# A nanobody against thioredoxin

Target, thioredoxin: MSVQSIKEDAFEEEVINSSIPVLIDFWAEWCGPCKEIAPILEEISNEMENKIKIIKINIDENPNIPNQYSVQSIPTLIIFKKGQPIATKVGNAIKSELLTWIETSI

Starting nanobody, numbered sequentially along the chain: QVQLVESGGGLVQPGGSLRLSCAASGFSLSTETDYLMGWFRQAPGQGLEAVAAIELKDGTIYYADSVKGRFTISRDNSKNTLYLQMNSLRAEDTAVYYCAALRQTNGTIYLGNNYWGQGTLVTVSS

Folding the sequences together gives this model.
């Protein structure tokens, strides 16, 4: 499953109302480290398809959600479960670190 | 107060060259080692694209694939200035070019304490 880019008007449906946990990747076009983590998230999305939904939100195009959840740096990953943020990971990471973080958070 | 002031933009024919300068004040390229400095561009109706960047700590350089081999980023710490040499210019290089200093530590770019210039227009047209 490829990581879907969403806009703020889809946030309620795609994140708040999701029946499984949602991992949000906050990123920007000018963020080199964000580009490094993106293919890793694509791999994880395929491997964990029915366990977690992974989406991305561009912070320049969608400024309100990042502000609401206090995103102060990028890349920032936030896991939502039952409409609530339950875990946050900041900065670049390798796949094994991301998998461990996801599995221990959900 | 930190200021980044770009210069060197203008109209140039395809295949031509331009050199952009970004003069920094209130910010030292030699001592502010937790920053990535770079050039970003925005064409009409497009998102912002990172073009080239240099980590001030160790000189590590990034280039977008679209400009590799044509553009060269450099700095002169004694003049507190960042440069972008743009060669073999194409119509798709037309954009406003911004100089920026982005705080970066351990693979993280912080959204606060970033500095941006006001931009310089580059137009590549026959």
């Amino acid at each position: 499953m490829s990581v879907q880019s969403i806009k703020e008007d889809a946030f309620e449906e795609e994140v708040i109302n999701s029946s499984i946990p949602v991992l949000i990747d906050f990123w920007a076009e000018w963020c080199g480290p964000c580009k490094e983590i993106a293919p890793i998230l694509e791999e994880i999305s395929n491997e964990m398809e029915n366990k977690i939904k992974i989406i991305k939100i561009n912070i320049d195009e969608n400024p309100n959600i990042p502000n609401q959840y206090s995103v102060q740096s990028i890349p920032t990953l936030i896991i939502f479960k039952k409409g609530q943020p339950i875990a946050t990971k900041v900065g670049n990471a390798i796949k094994s670190e991301l998998l461990t973080w996801i599995e221990t958070s959900i | 107060q930190v200021q980044l002031v770009e210069s060197g933009g203008g109209l140039v024919q395809p295949g031509g060259s331009l050199r952009l300068s970004c003069a920094a004040s209130g910010f030292s390229l030699s001592t502010e080692t937790d920053y990535l400095m770079g050039w970003f561009r925005q064409a009409p109706g497009q998102g912002l694209e990172a073009v080239a960047a240099i980590e001030l700590k160790d000189g590590t350089i990034y280039y977008a694939d679209s400009v590799k081999g044509r553009f060269t980023i450099s700095r002169d710490n004694s003049k507190n200035t960042l440069y972008l040499q743009m060669n073999s210019l194409r119509a798709e290089d037309t954009a406003v070019y911004y100089c920026a200093a982005l705080r970066q530590t351990n693979g993280t770019i912080y959204l606060g304490n970033n500095y941006w210039g006001q931009g310089t227009l580059v137009t590549v047209s026959s």

All structures and binding outcomes here were predicted from modelled interfaces, and none was measured.

1. Thr108Gln and Leu111Tyr, both in the nanobody's CDR3, gave a large predicted loss. In the starting design, which was the first parent, Leu111 lay against target Trp30, Ile59 and the stretch from Val71 to Ile74, with a backbone hydrogen bond to Gln72. Thr108 only grazed the target. The mutant could not be placed reliably on thioredoxin. Tyrosine may have been too bulky for the leucine's site, although the two mutations were not separated.

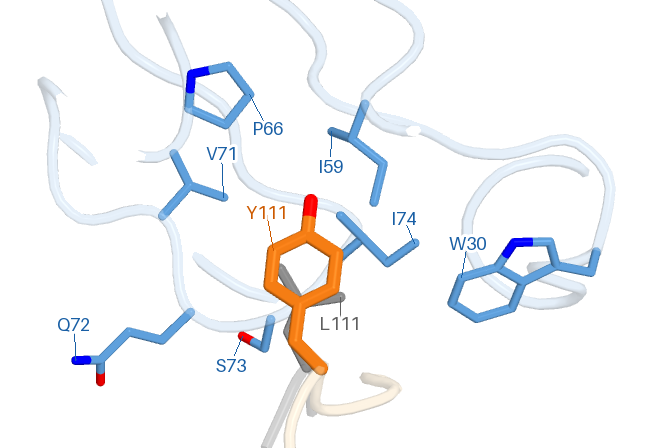
Leu111Tyr, with the old side chain in gray, the new one in orange, and target residues including Trp30, Ile59 and Ile74 in blue. These views use one predicted model apiece and draw its polar contacts as dashes; the text goes by what most predictions agree on, which may be fewer bonds.

2. Tyr62Leu in CDR2 and Tyr110Val in CDR3 left predicted binding essentially unchanged, and the parent was kept. Position 62 lost a faint contact with target Lys35. Tyr110 had rested on target Ser73, which the shorter valine only brushed, while binder Thr108 gained packing against target Val90. Small losses and gains may have cancelled.

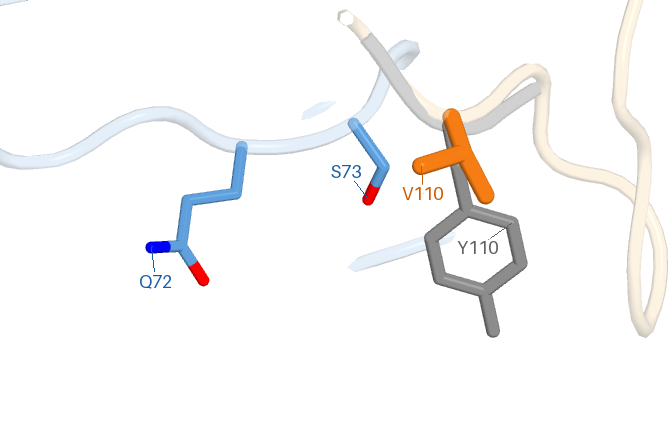
Tyr110Val beside target Gln72 and Ser73.

3. With Thr33Arg in CDR1 and Gly112Glu in CDR3, the modelled interaction got stronger, and this design became the parent. Gly112 had skimmed target Gln72, but neither new side chain made a persistent contact, so direct contacts did not explain the gain. Altered loop conformation or longer-range electrostatics could have contributed, and neither mutation could be credited alone.

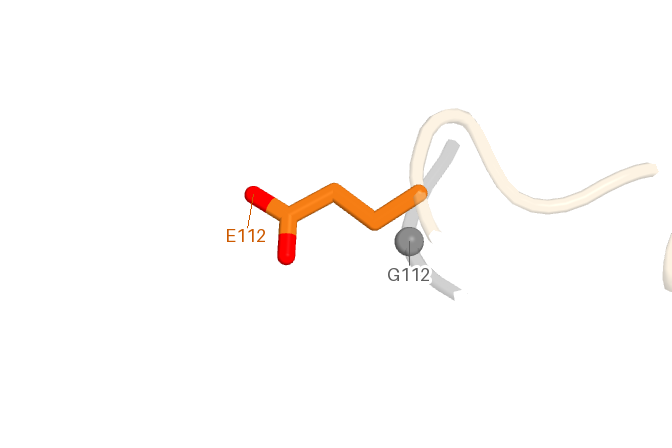
Gly112Glu, with no target residue near enough to be shown.

4. Thr108Ser and Leu111Glu were predicted to impair binding severely. In the new parent, Thr108 packed against target Ser73 and formed hydrogen bonds with it and with the backbone of Ile74. The mutant had no dependable bound arrangement. Serine retained a hydroxyl group, so the likelier cause was the glutamate, whose charge would be costly to bury among target Trp30, Ile59, Val71 and Ile74.

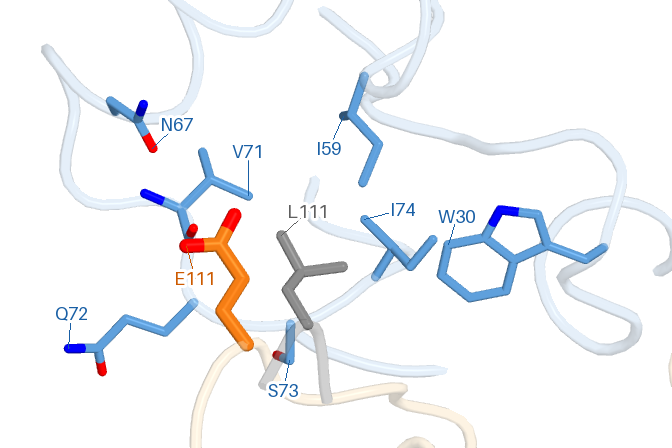
Leu111Glu among target Trp30, Ile59 and Val71 through Ile74.

5. Ile109Tyr, alone in CDR3, was predicted to strengthen binding and was carried forward. Tyrosine kept the isoleucine's packing against target Trp30, Cys31 and Pro33 and its backbone hydrogen bond to Ile74. Around it, binder Leu36 and Ala50 gained contact with target Trp30, and binder Tyr62 with target Glu29. Binder Leu48 left Trp30, Gly107 lost its hydrogen bond to target Asn92, and Thr108 its packing on target Ser73. The benefit may have come from this resettling as much as from the ring itself.

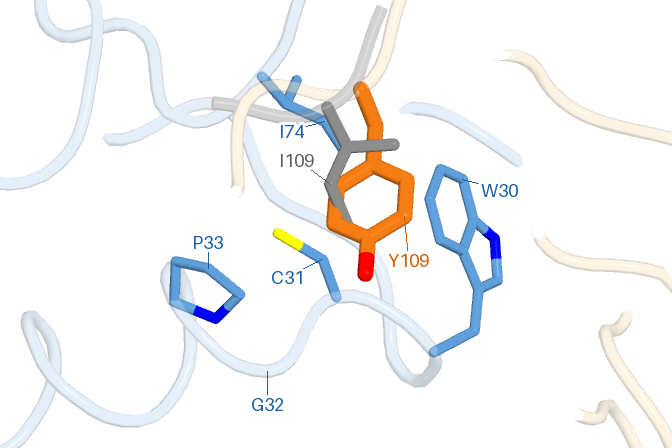
Ile109Tyr against target Trp30, Cys31, Pro33 and Ile74.

6. Asn113Asp in CDR3 brought a predicted loss. Neither residue made a lasting contact with the target, leaving no direct explanation. Because the two side chains are nearly the same shape, the added negative charge next to binder Glu112 was a plausible cause.

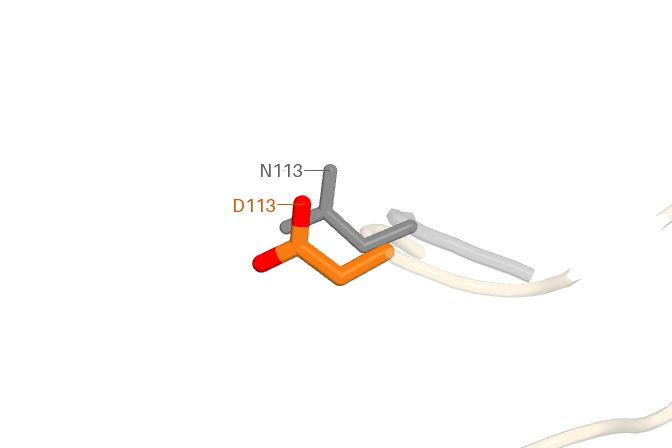
Asn113Asp, with no target residue close enough to draw.

7. The modelled interaction got weaker with Tyr110Gln. The parent's aromatic ring lay against target Ser73, whereas glutamine made only glancing contact with Gln72 and Ser73. A flexible polar chain was probably a poor replacement for the broad face of the ring. Valine had given up the same packing without a net penalty in trial 2, but alongside another mutation and a new contact elsewhere.

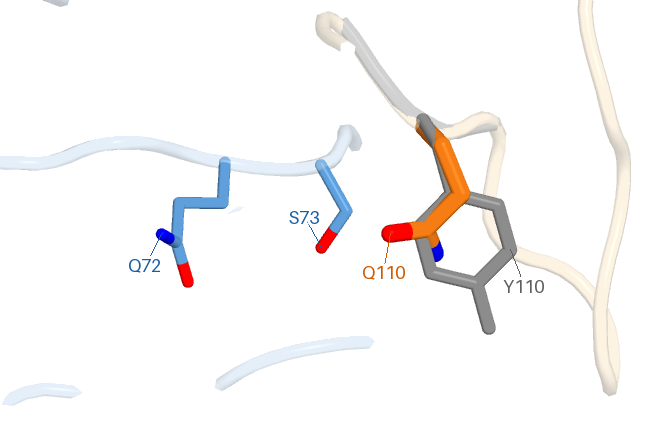
Tyr110Gln next to target Gln72 and Ser73.

8. Thr31Ile and Arg33Leu, both in CDR1, were predicted to diminish binding. Neither position engaged the target before or after. Elsewhere, binder Leu36 and Ala50 lost target Trp30 and binder Tyr62 lost target Glu29, while binder Trp116 gained contact with Trp30. Making this loop more hydrophobic seemed to have altered the fit indirectly.

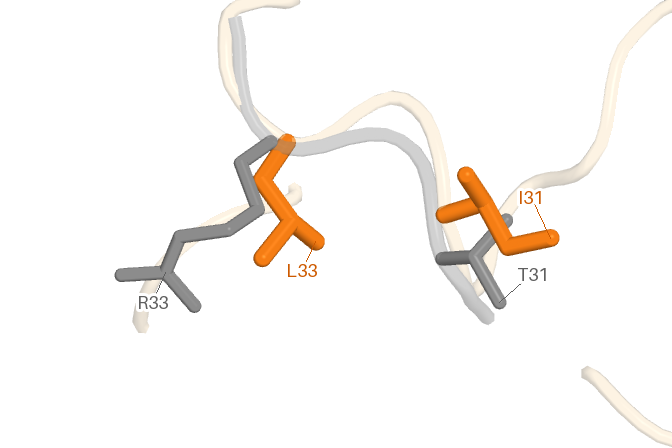
Thr31Ile and Arg33Leu, with the parent superimposed on the new pose and no target residue near enough to show.

9. A large predicted loss followed Tyr109His and Tyr110Pro. Histidine preserved the packing and backbone hydrogen bond of position 109, but proline scarcely reached target Ser73. The contacts of binder Leu36, Ala50 and Tyr62 disappeared again, as binder Leu48 and Trp116 met target Trp30. Proline may have strained the backbone between the hydrogen-bonded residues 109 and 111, though a cost from the more polar histidine could not be excluded.

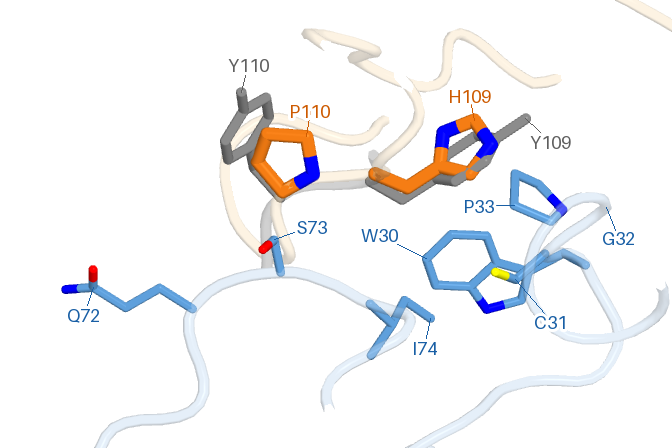
Tyr109His and Tyr110Pro with target Trp30 through Pro33 and Gln72 through Ile74.

10. Gly107Asp and Leu111Tyr, both in CDR3, were predicted to weaken binding greatly. In the parent, Gly107 lightly touched target Pro33, Ile74 and Pro75, and Leu111 sat against target Val71 through Ile74. No reliable complex emerged for the mutant. The resemblance to trial 1 pointed toward tyrosine at 111, although aspartate also added charge and reduced backbone freedom at 107.

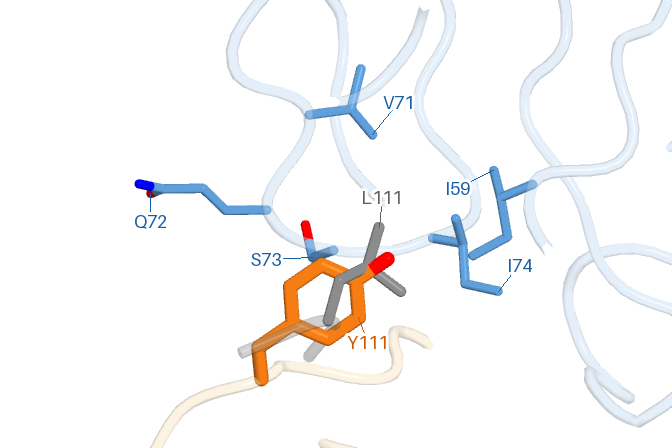
Leu111Tyr beside target Ile59 and Val71 through Ile74.

11. Leu102Val and Leu111Val in CDR3 made the modelled interaction much weaker. Leu102 had packed against target Trp30 and Leu111 against the target loop from Val71 to Ile74. With both shortened, the nanobody's placement became uncertain. Hydrophobic character alone was apparently insufficient, and one or both sites probably needed the reach of leucine.

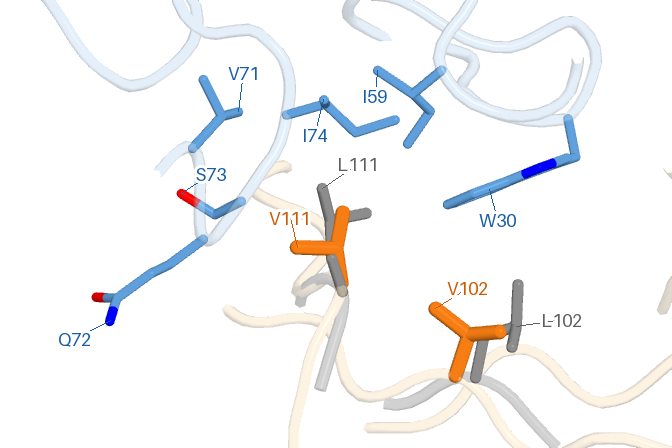
Leu102Val and Leu111Val with target Trp30, Ile59 and Val71 through Ile74.

12. Tyr110Pro combined with Leu111Ile gave a large predicted loss. The parent residues had together covered target Val71 through Ile74, and the mutant yielded no trustworthy binding geometry. Isoleucine matches leucine in size but branches closer to the backbone, which may have spoiled the fit. Proline at 110 had also featured in the large loss of trial 9, so either mutation could have been responsible.

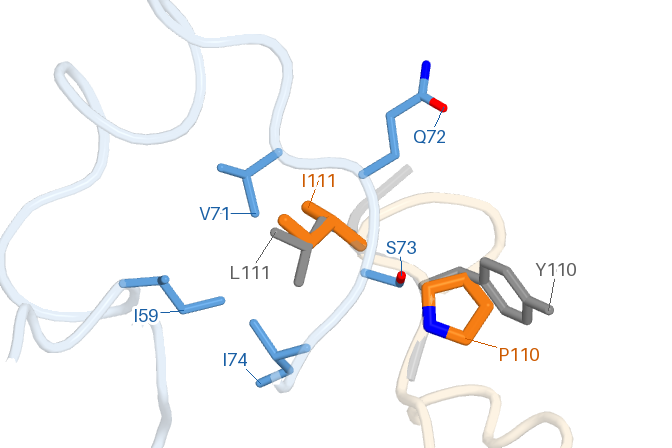
Tyr110Pro and Leu111Ile near target Ile59 and Val71 through Ile74.

13. Glu32Tyr in CDR1 and Asp58Ser in CDR2 were predicted to diminish binding sharply. Neither position held a stable target contact in either design, yet binder Leu36 came away from target Trp30 and binder Tyr109 from target Pro33. One or both acidic residues may have supported the loops or the overall charge balance, but the contacts did not reveal how.

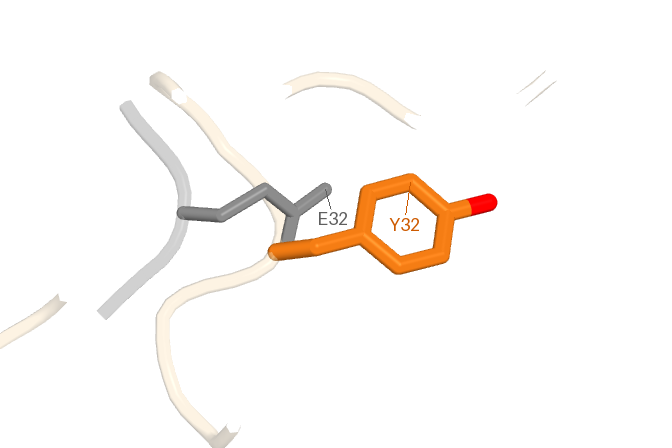
Glu32Tyr, with no target residue within drawing range.

14. Gln104Leu in CDR3 produced a large predicted loss on its own. Glutamine had made no persistent target contact, leucine just brushed target Pro33, and binder Leu111 gained packing on target Ile59. These additions did not account for the outcome. The polar glutamine may have helped to maintain the loop's shape or solvation.

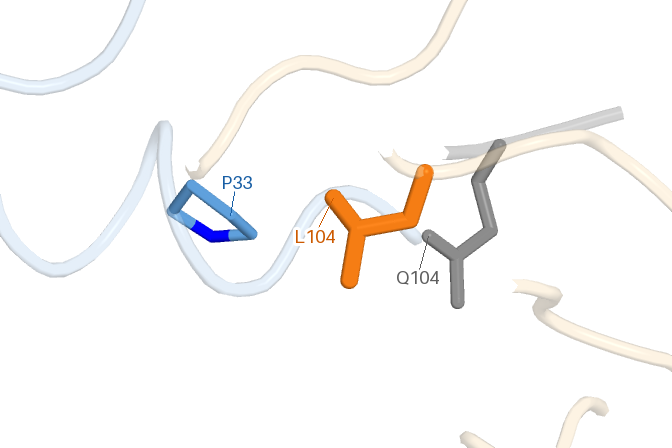
Gln104Leu near target Pro33.

15. The modelled interaction became far weaker with Tyr109Trp and Glu112Asp. Tryptophan retained the tyrosine's contacts and added packing on target Ile74, and binder Leu111 reached target Ile59. However, Asp112 lost the glutamate's faint touch on target Gln72, binder Leu36 and Ala50 left target Trp30, and binder Tyr62 left target Glu29. The larger ring may have gained local contact at the expense of the wider fit, though its effect was not isolated.

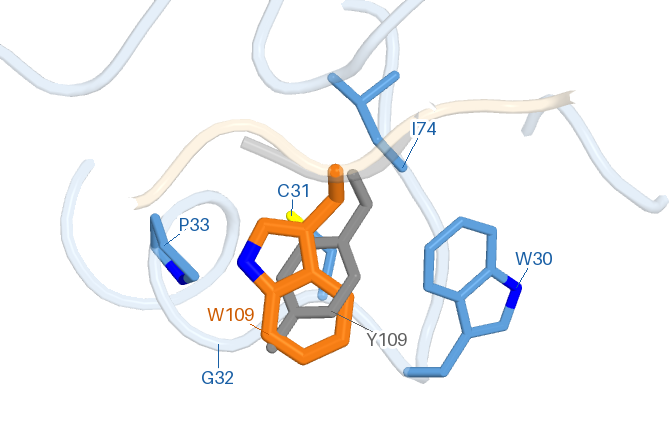
Tyr109Trp against target Trp30, Cys31, Pro33 and Ile74.

16. Leu29Phe in CDR1 and the reversion Tyr109Ile were predicted to boost binding, and both passed into the new parent. Phe29 made no steady target contact, and Ile109 kept the same partners as tyrosine. Binder Gly107 recovered its backbone hydrogen bond to target Asn92, Thr108 its packing on target Ser73, and Leu111 its contact with target Trp30, while binder Phe40 left Trp30. Since tyrosine had been favored over isoleucine in trial 5, the gain may have reflected an indirect effect of Phe29 or the way the pair worked together.

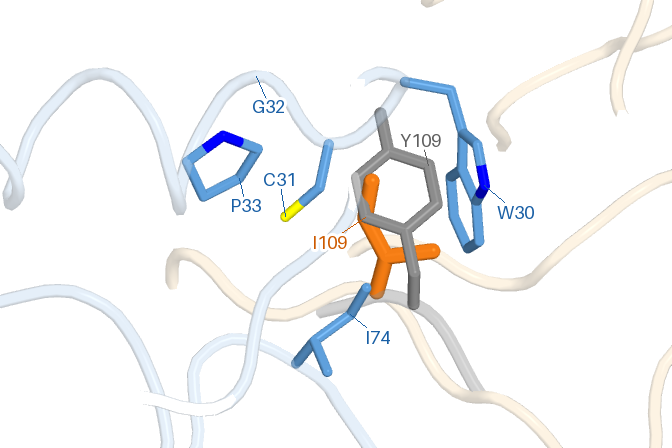
Tyr109Ile beside target Trp30, Cys31, Pro33 and Ile74.

17. Tyr62Arg and Gly107Ile were predicted to impair binding greatly. Tyr62 by now lay against target Glu29 and Trp30, whereas arginine only grazed target Gly32. Ile107 kept the backbone bond to target Asn92 and packed on Gly91 and Asn92. Binder Thr108 gained hydrogen bonds to target Ser73 and Ile74, and binder Phe40 returned to target Trp30. Losing the aromatic contact may have outweighed all of these, although replacing glycine could also have strained the loop.

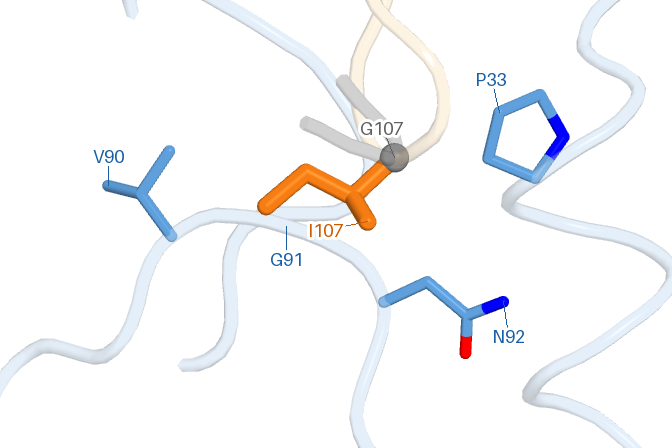
Gly107Ile with target Pro33, Val90, Gly91 and Asn92.

18. Tyr110Gly led to a predicted loss. Without a side chain, position 110 hardly met target Gln72 and Ser73, and binder Thr108 also lost its packing on Ser73. Together with trial 7, this suggested that the tyrosine ring provided useful cover for this target loop.

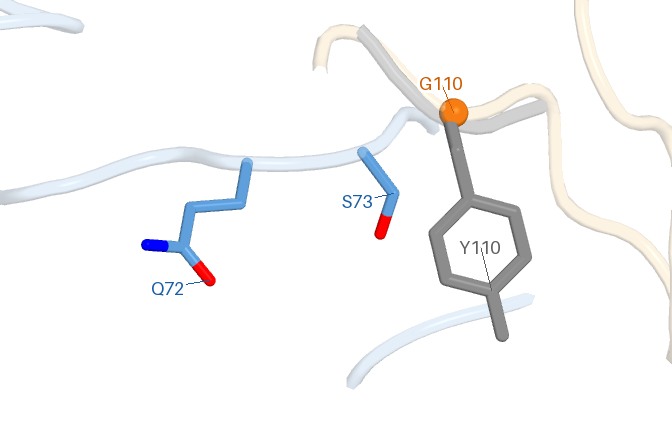
Tyr110Gly next to target Gln72 and Ser73.

19. With Tyr62Pro, the modelled interaction got much weaker. Packing against target Glu29 and Trp30 vanished at this position, and binder Leu36 and Ala50 also lost Trp30, although binder Phe40 gained it. Proline removed the ring and may have distorted the CDR2 backbone too. Leucine had seemed tolerable here in trial 2, perhaps because Tyr62 was then only marginally in contact.

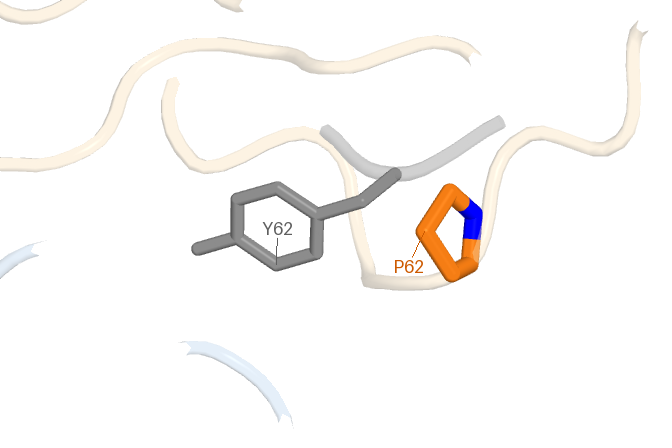
Tyr62Pro, with the parent superimposed on the new pose and no target residue close enough to show.

The best design was that of trial 16. It carried Leu29Phe, Thr33Arg and Gly112Glu, and showed a large predicted gain over the start, with a confidently modelled interface.

Final nanobody: QVQLVESGGGLVQPGGSLRLSCAASGFSFSTERDYLMGWFRQAPGQGLEAVAAIELKDGTIYYADSVKGRFTISRDNSKNTLYLQMNSLRAEDTAVYYCAALRQTNGTIYLENNYWGQGTLVTVSS

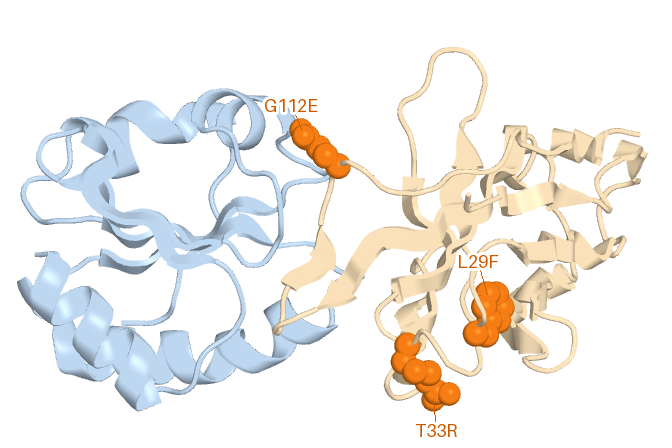
The final complex, with thioredoxin in pale blue, the nanobody in pale orange and the side chains that differ from the start as orange spheres.

The predictions favored a binder that surrounded target Trp30 with nonpolar side chains and paired its CDR3 backbone with the target's loops. Binder Gly107, Ile109 and Leu111 made backbone hydrogen bonds to target Asn92, Ile74 and Gln72, respectively. Leucine appeared to be the preferred residue at 111, since every design that replaced it lost a reliable pose, although each also carried a second mutation. Position 109 accepted isoleucine or tyrosine against target Trp30, Cys31 and Pro33. Tyrosine was favored at 110, over target Ser73, and at 62, against target Glu29 and Trp30.

Binder Leu36, Ala50 and Leu102 completed the cover of target Trp30. Among the binder's polar residues, Thr108 rested on target Ser73, Glu112 lay against target Gln72, and Glu55 formed a hydrogen bond to the backbone of target Gly32.

The predictions argued against proline at binder position 62, glycine or glutamine at 110, leucine at 104 and aspartate at 113. Less directly, they disfavored proline at 110 and charged, aromatic or beta-branched residues at 111. Added contacts did not ensure a predicted gain, and mutations outside the contact surface accompanied both gains and large losses, so the residues that support the loops deserved as much care as those touching thioredoxin.